User: The target is a 2Fe-2S iron-sulfur cluster binding domain-containing protein from Betaproteobacteria.

Target sequence: MPRVTFVEINGALREVDVAPGSTVLEAAKAHDLPLAGTCGGSMVCATCHVMIEAEDRAKLPPPSEDEENTLDLAFGVTADSRLGCQIKLTDAMHGIRIRLTSTMHQA

Starting nanobody, numbered sequentially along the chain: QVQLVESGGGLVQPGGSLRLSCAASGFTSDNYAMGWYRQAPGKQRELVARFNSRGRIRYADSVKGRFTISGDNAKNTVYLQMNSLKPEDTAVYYCNAQTVDIAEGYRIYTYWGQGTQVTVSS

Backbone model:
Amino acid sequence: MPRVTFVEINGALREVDVAPGSTVLEAAKAHDLPLAGTCGGSMVCATCHVMIEAEDRAKLPPPSEDEENTLDLAFGVTADSRLGCQIKLTDAMHGIRIRLTSTMHQA
Amino acid sequence: QVQLVESGGGLVQPGGSLRLSCAASGFTSDNYAMGWYRQAPGKQRELVARFNSRGRIRYADSVKGRFTISGDNAKNTVYLQMNSLKPEDTAVYYCNAQTVDIAEGYRIYTYWGQGTQVTVSS
């Protein structure tokens, strides 16, 4: 089982063991971490926005066109931005750090 | 409600240029993305160019350097300048818009225009 680290908004680190094939969103929910996923991963919302820095992002497949389109609607998007519902965790991703973000839409 | 009306399509020779326009009406969101997709006969619809309300712009690799997307925020209009056109660019071009409704749980709504034909043929 890959082990990943969630970085909470306040900077707290939470290492968790994840079931193979789980998405980042599913892993966060399984461990009671504060990651929203209003549409359940159907990409009709952008509430599961996370950030993963370049060295860890190299271990991930690139985002799909649908993920990029959804990220276009998120606030605070950077080169580090991904949707947590779209990242299926594999053993190759052991040790990545996943930064949780606040609510994406702050009017 | 939201309506997207394309214009500017037509027949052009290889190496030529066209400018597509998409006028949006009924738009009430400050958080949106707009762009162009195209669909050639026998192919799937594909992204051509897209921007969001904060200035993020993306292009398909096949059109980079030849096509330019721009917007006029005051008129809710999106333009696609297509230069150095090739026969492979022949397709129906669709305007697309997406908005976010905060009151409905940050739901994304998608709108399509009716399409405008671009034909590149000698």

Model: All structures and binding outcomes here are computational predictions, and none has been measured.

User: Is predicted binding worse or better with A33->V in the binder's CDR1?

Model: Worse. A33 only grazes the target's D72 and L73, and with valine the binder has no reliable placement. There may be too little room for a branched side chain beside that helix.

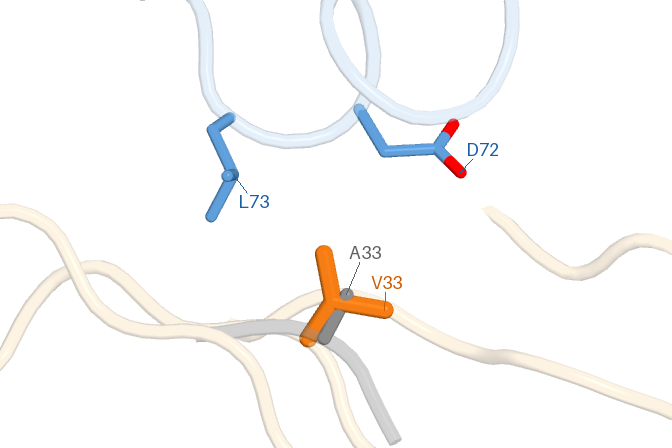
A33->V near target D72 and L73, with the old side chain gray, the new one orange and target residues blue. Only one of the repeated predictions is pictured each time, with dashes for its possible hydrogen bonds; a bond that most other predictions lack is treated as absent in the text.

User: Is the R50->M/V100->K mutant a predicted improvement?

Model: No, it's a large step backward, with no dependable binding pose. In CDR2, R50 forms a salt bridge with target D72 and a hydrogen bond to the backbone of target N69, while V100 in CDR3 rests against target L73. Methionine cannot make that salt bridge, and lysine brings charge to a hydrophobic contact, so either could be responsible.

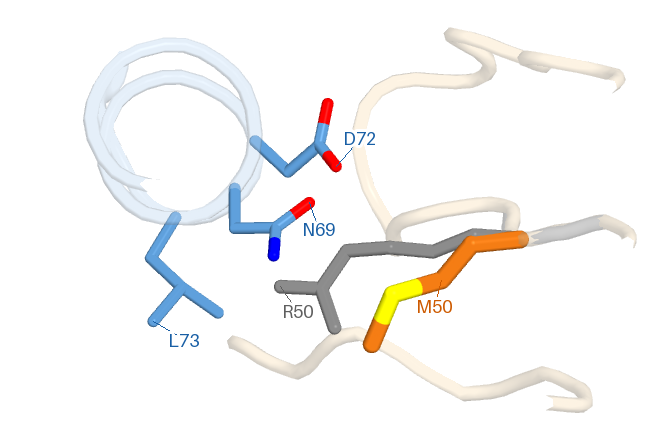
R50->M overlaid on the earlier pose, with target N69, D72 and L73.

User: Does Q98->A/Y106->K, both in CDR3, show enhanced predicted affinity?

Model: Yes, enhanced, and it becomes the working design. Alanine only brushes target L73, where glutamine packed. Y106 lay against the target's T47, T103 and H105 and hydrogen-bonded to the H105 backbone. Lysine instead meets the target's T47 and Q106 and bonds to its T103 backbone. Contacts also shift elsewhere, with binder R56 reaching target V77, and neither substitution can take the credit alone.

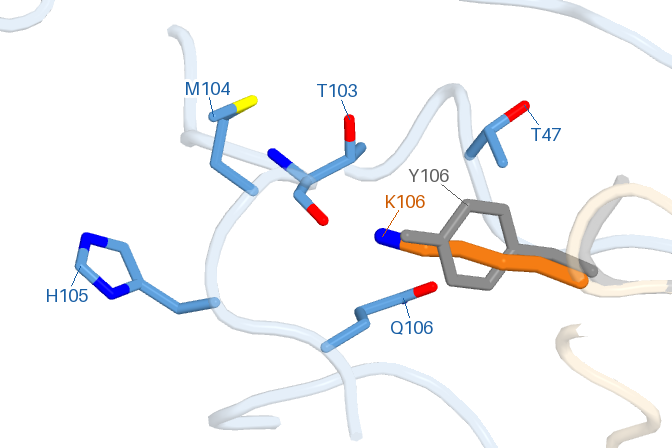
Y106->K among target T47, T103, H105 and Q106.

User: Does modelled binding survive I102->W intact?

Model: Yes, intact and about level, so the working design stays. I102 in CDR3 touches target A107, whereas tryptophan finds no lasting partner. Binder G105 gains a backbone hydrogen bond to target T38, which may offset the packing lost here and elsewhere.

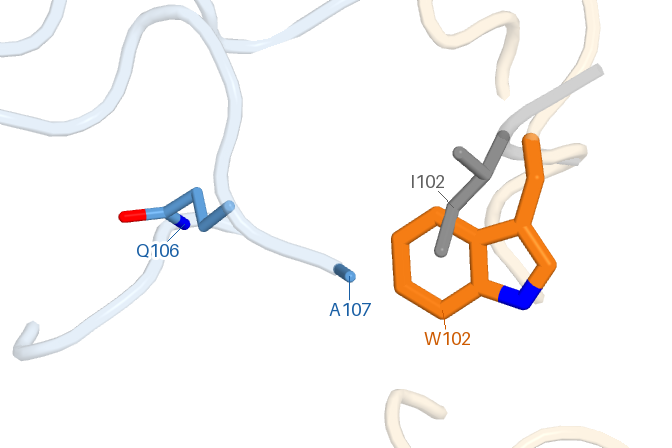
I102->W beside target Q106 and A107.

User: Claim: I102->V is predicted to bind better than the working design. Agree or disagree?

Model: Disagree; it's about equal, and isoleucine stays. Valine also loses the contact with target A107. Since both a larger and a smaller side chain give it up at no clear cost, it probably contributes little.

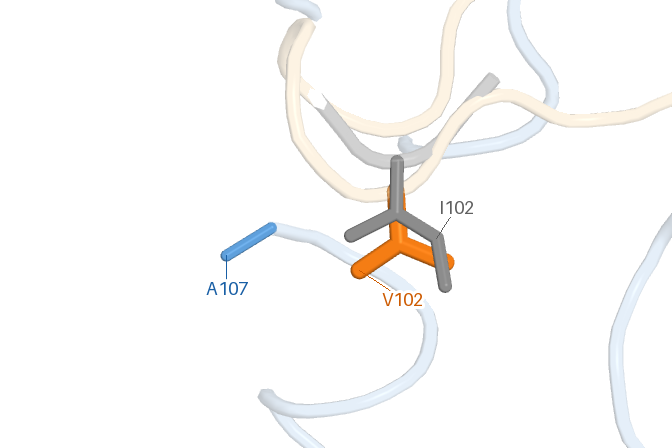
I102->V beside target A107.

User: Is binding expected to be worse or better with V100->L/A103->E?

Model: Worse. V100 sits against target L73, but leucine, though longer, hardly reaches it. Binder position 103, also in CDR3, has no consistent contact as alanine or glutamate. A poorer fit at 100 is plausible, although the added negative charge could also matter.

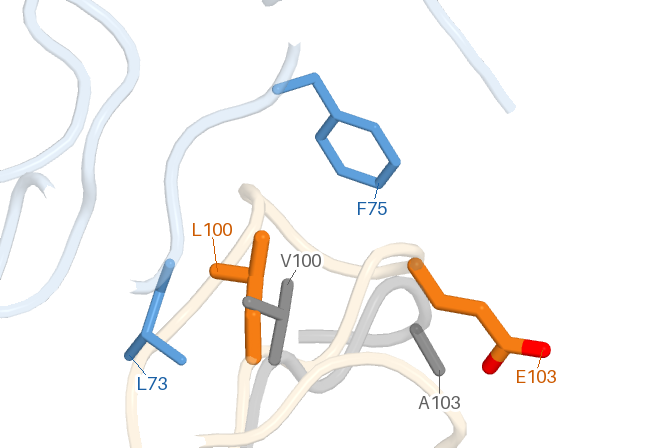
V100->L/A103->E, with target L73 and F75.

User: Does R58->Q improve on the working design in the predictions?

Model: No, it's a major setback, and the mutant cannot be placed with confidence. R58 in CDR2 lies along target E68, hydrogen-bonds to N69 and forms a salt bridge with D72. Glutamine can hydrogen-bond but is shorter and neutral, which suggests this acidic helix needs arginine's reach or charge.

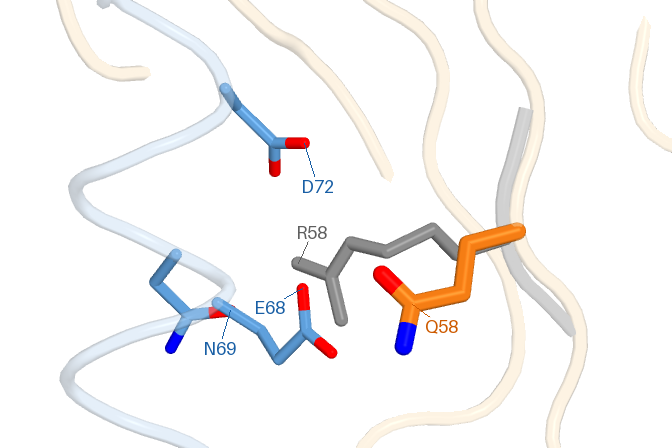
R58->Q overlaid on the earlier pose, with target E68, N69 and D72.

User: Is computed affinity enhanced by R54->I?

Model: Yes, enhanced, and the substitution is kept. In the working design this CDR2 arginine has no salt bridge and only skims target A107. Isoleucine settles against target V77, and binder A98 now packs against target L73. A hydrophobic side chain seems better matched to this spot.

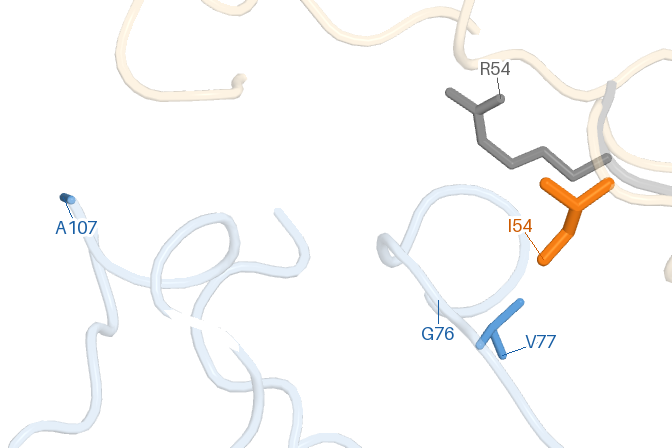
R54->I near target G76, V77 and A107.

User: Does binding come through R50->G intact in the model?

Model: No, it weakens sharply, leaving no credible pose. Glycine removes the salt bridge to target D72 and the hydrogen bond to the target's N69 backbone, and may loosen the binder's own strand. This lone substitution isolates the importance of R50.

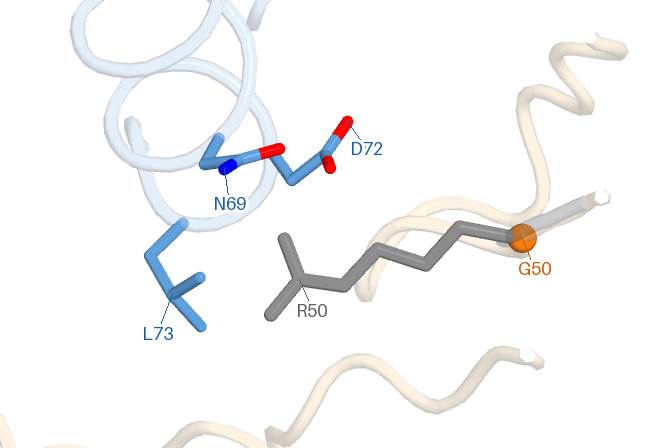
R50->G overlaid on the earlier pose, with target N69, D72 and L73.

User: Claim: N31->K/R56->P makes a better predicted binder. Agree or disagree?

Model: Disagree; it is predicted to bind far worse, with no trustworthy placement. N31 in CDR1 hydrogen-bonds to the backbone of target L73. R56 in CDR2 forms salt bridges with target E68 and D72, bonds to the E68 backbone and touches V77. Proline cannot supply those polar interactions and may distort the loop, but the lysine could contribute too.

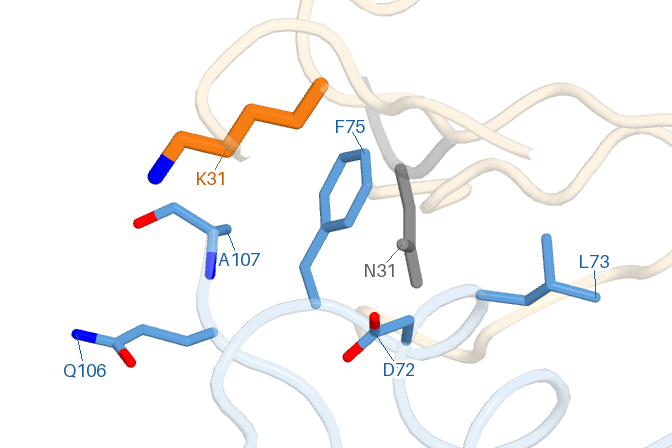
N31->K near target D72, L73 and F75.

User: Is modelled binding worse or better with K106->N?

Model: Better, and this is now the working design. By this stage the lysine's only steady partner is target T47. Asparagine keeps that contact, adds target M104 and H105, and hydrogen-bonds to the H105 backbone. Binder N31 trades its bond to the target's L73 backbone for one to H105, which binder V100 also meets. The compact amide apparently lets CDR1 and CDR3 gather around this histidine.

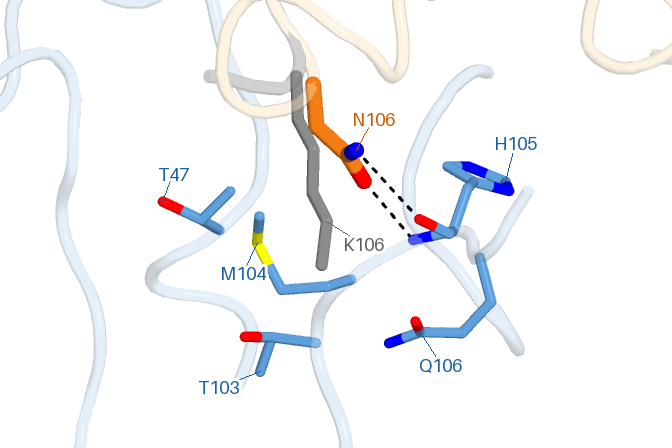
K106->N among target T47, M104 and H105.

User: Is A98->N/N106->Y a computed improvement over the working design?

Model: No, it's a step backward. Asparagine at 98 still meets target L73, as alanine did. Tyrosine, the starting residue at 106, touches target T47, F75 and M104 but lacks asparagine's hold on H105. Binder N31 also leaves that histidine for the target's L73 backbone. Losing H105 may explain the drop, though the two substitutions cannot be separated.

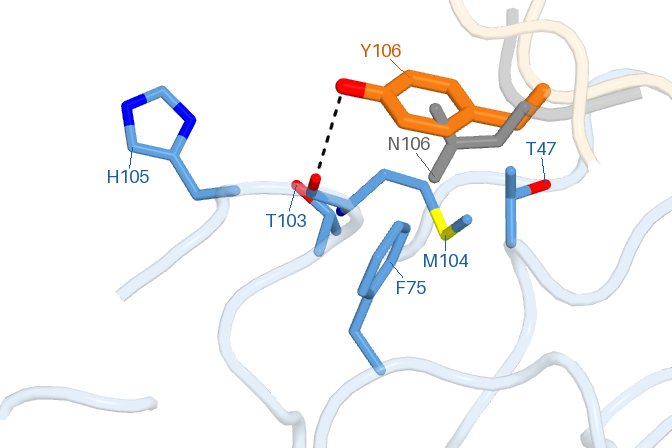
N106->Y among target T47, F75, M104 and H105.

User: Does the R58->N mutant show enhanced predicted affinity?

Model: No, it's greatly diminished, and no convincing pose emerges. Like glutamine, asparagine is a neutral amide, and it is shorter still. It seems that neither can replace arginine's combined hold on target E68, N69 and D72.

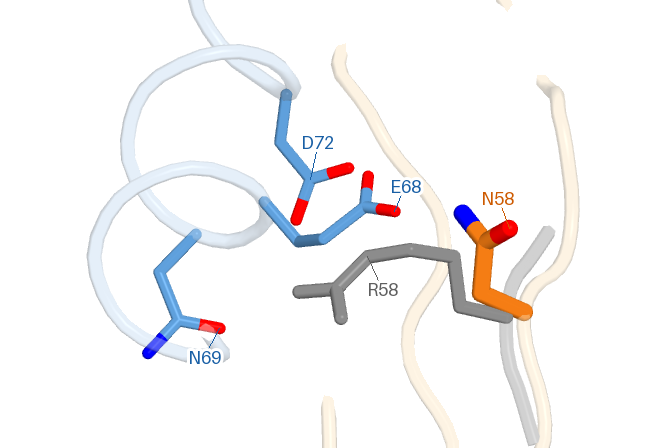
R58->N overlaid on the earlier pose, with target E68, N69 and D72.

User: Does predicted binding survive I102->V/R107->Y intact?

Model: Yes, intact but no better, so neither is adopted. Valine keeps the contacts that I102 now makes with the target's H105, Q106 and A107. R107 in CDR3 scarcely touches target V44, whereas tyrosine lies against target T38, C39 and V44 and bonds to the T38 backbone. Binder G105 loses its own bond to T38, so the exchange may simply balance out.

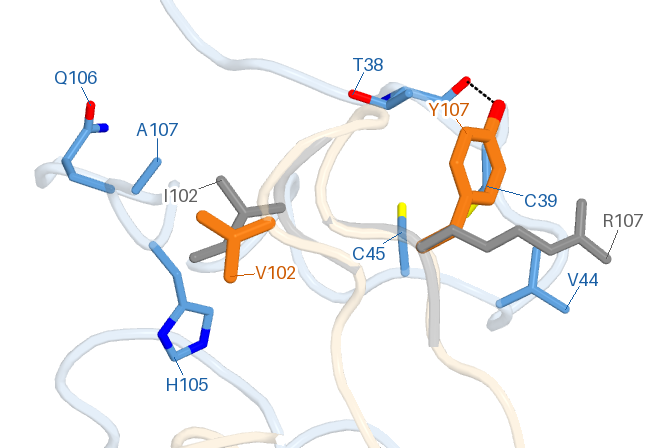
I102->V/R107->Y, with target T38, C39, V44, H105, Q106 and A107.

User: Claim: the predictions favor N31->K/V100->A over the working design. Agree or disagree?

Model: Disagree; it fares much worse, and its position on the target is uncertain. N31 hydrogen-bonds to target H105, and V100 touches both H105 and target L73. Lysine may be too long for that bond and alanine too small for that packing, but neither is tested alone.

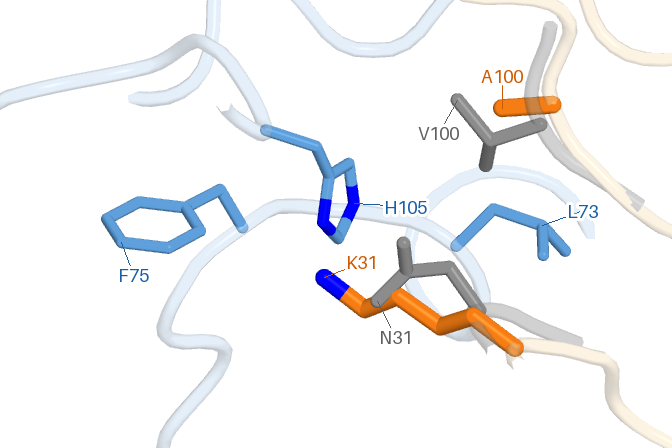
N31->K/V100->A overlaid on the earlier pose, with target L73, F75 and H105.

User: Is computed binding worse or better with N106->W?

Model: Worse. Of asparagine's target partners, T47, M104 and H105, tryptophan retains only M104, and binder N31 and V100 lose H105 as well. As with the recent tyrosine mutant, a bulky ring seems to disturb the arrangement around the histidine.

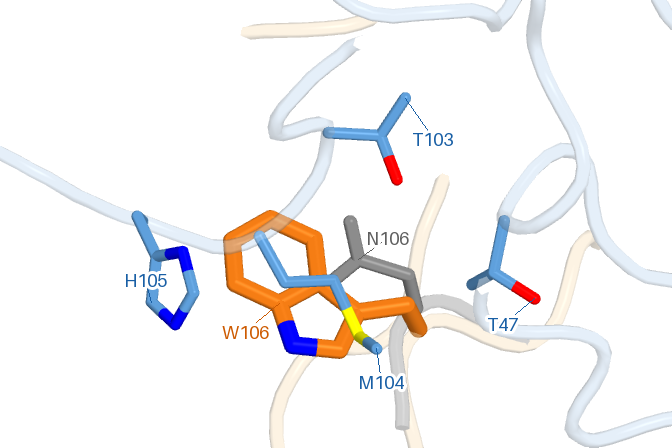
N106->W near target T47, M104 and H105.

User: Which design is best overall?

Model: The one carrying R54->I/Q98->A/Y106->N. It is predicted to bind far better than the starting nanobody, with moderate confidence in the modelled interface.

Final sequence: QVQLVESGGGLVQPGGSLRLSCAASGFTSDNYAMGWYRQAPGKQRELVARFNSIGRIRYADSVKGRFTISGDNAKNTVYLQMNSLKPEDTAVYYCNAATVDIAEGNRIYTYWGQGTQVTVSS

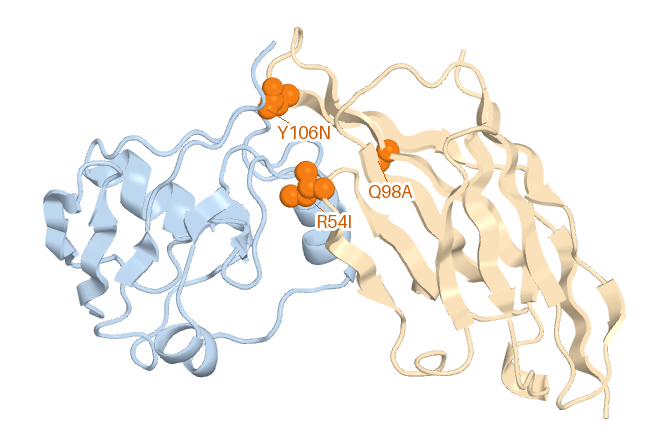
The final complex, with the target pale blue, the binder pale orange and side chains that differ from the start as orange spheres.

User: What does this target want from a binder?

Model: The predictions favor arginines against the acidic helix bearing target E68, N69 and D72. Binder R50 and R58 have the clearest support, while R56 makes similar contacts but is only changed alongside another residue. Binder Y37 and N52 add hydrogen bonds to this helix, and I108 pairs its backbone with target V44, though none of these is varied.

Beside the charged patch, the predictions favor modest hydrophobic side chains: isoleucine at binder 54 against target V77 and, on less direct evidence, alanine at 98 and valine at 100 against target L73. Around target H105 they favor compact amides, with asparagine at binder 106 and probably at 31. Binder positions 102 and 107 appear more tolerant.

They disfavor giving up the arginines at binder 50 and 58, enlarging A33 to valine, and putting a bulky aromatic at 106.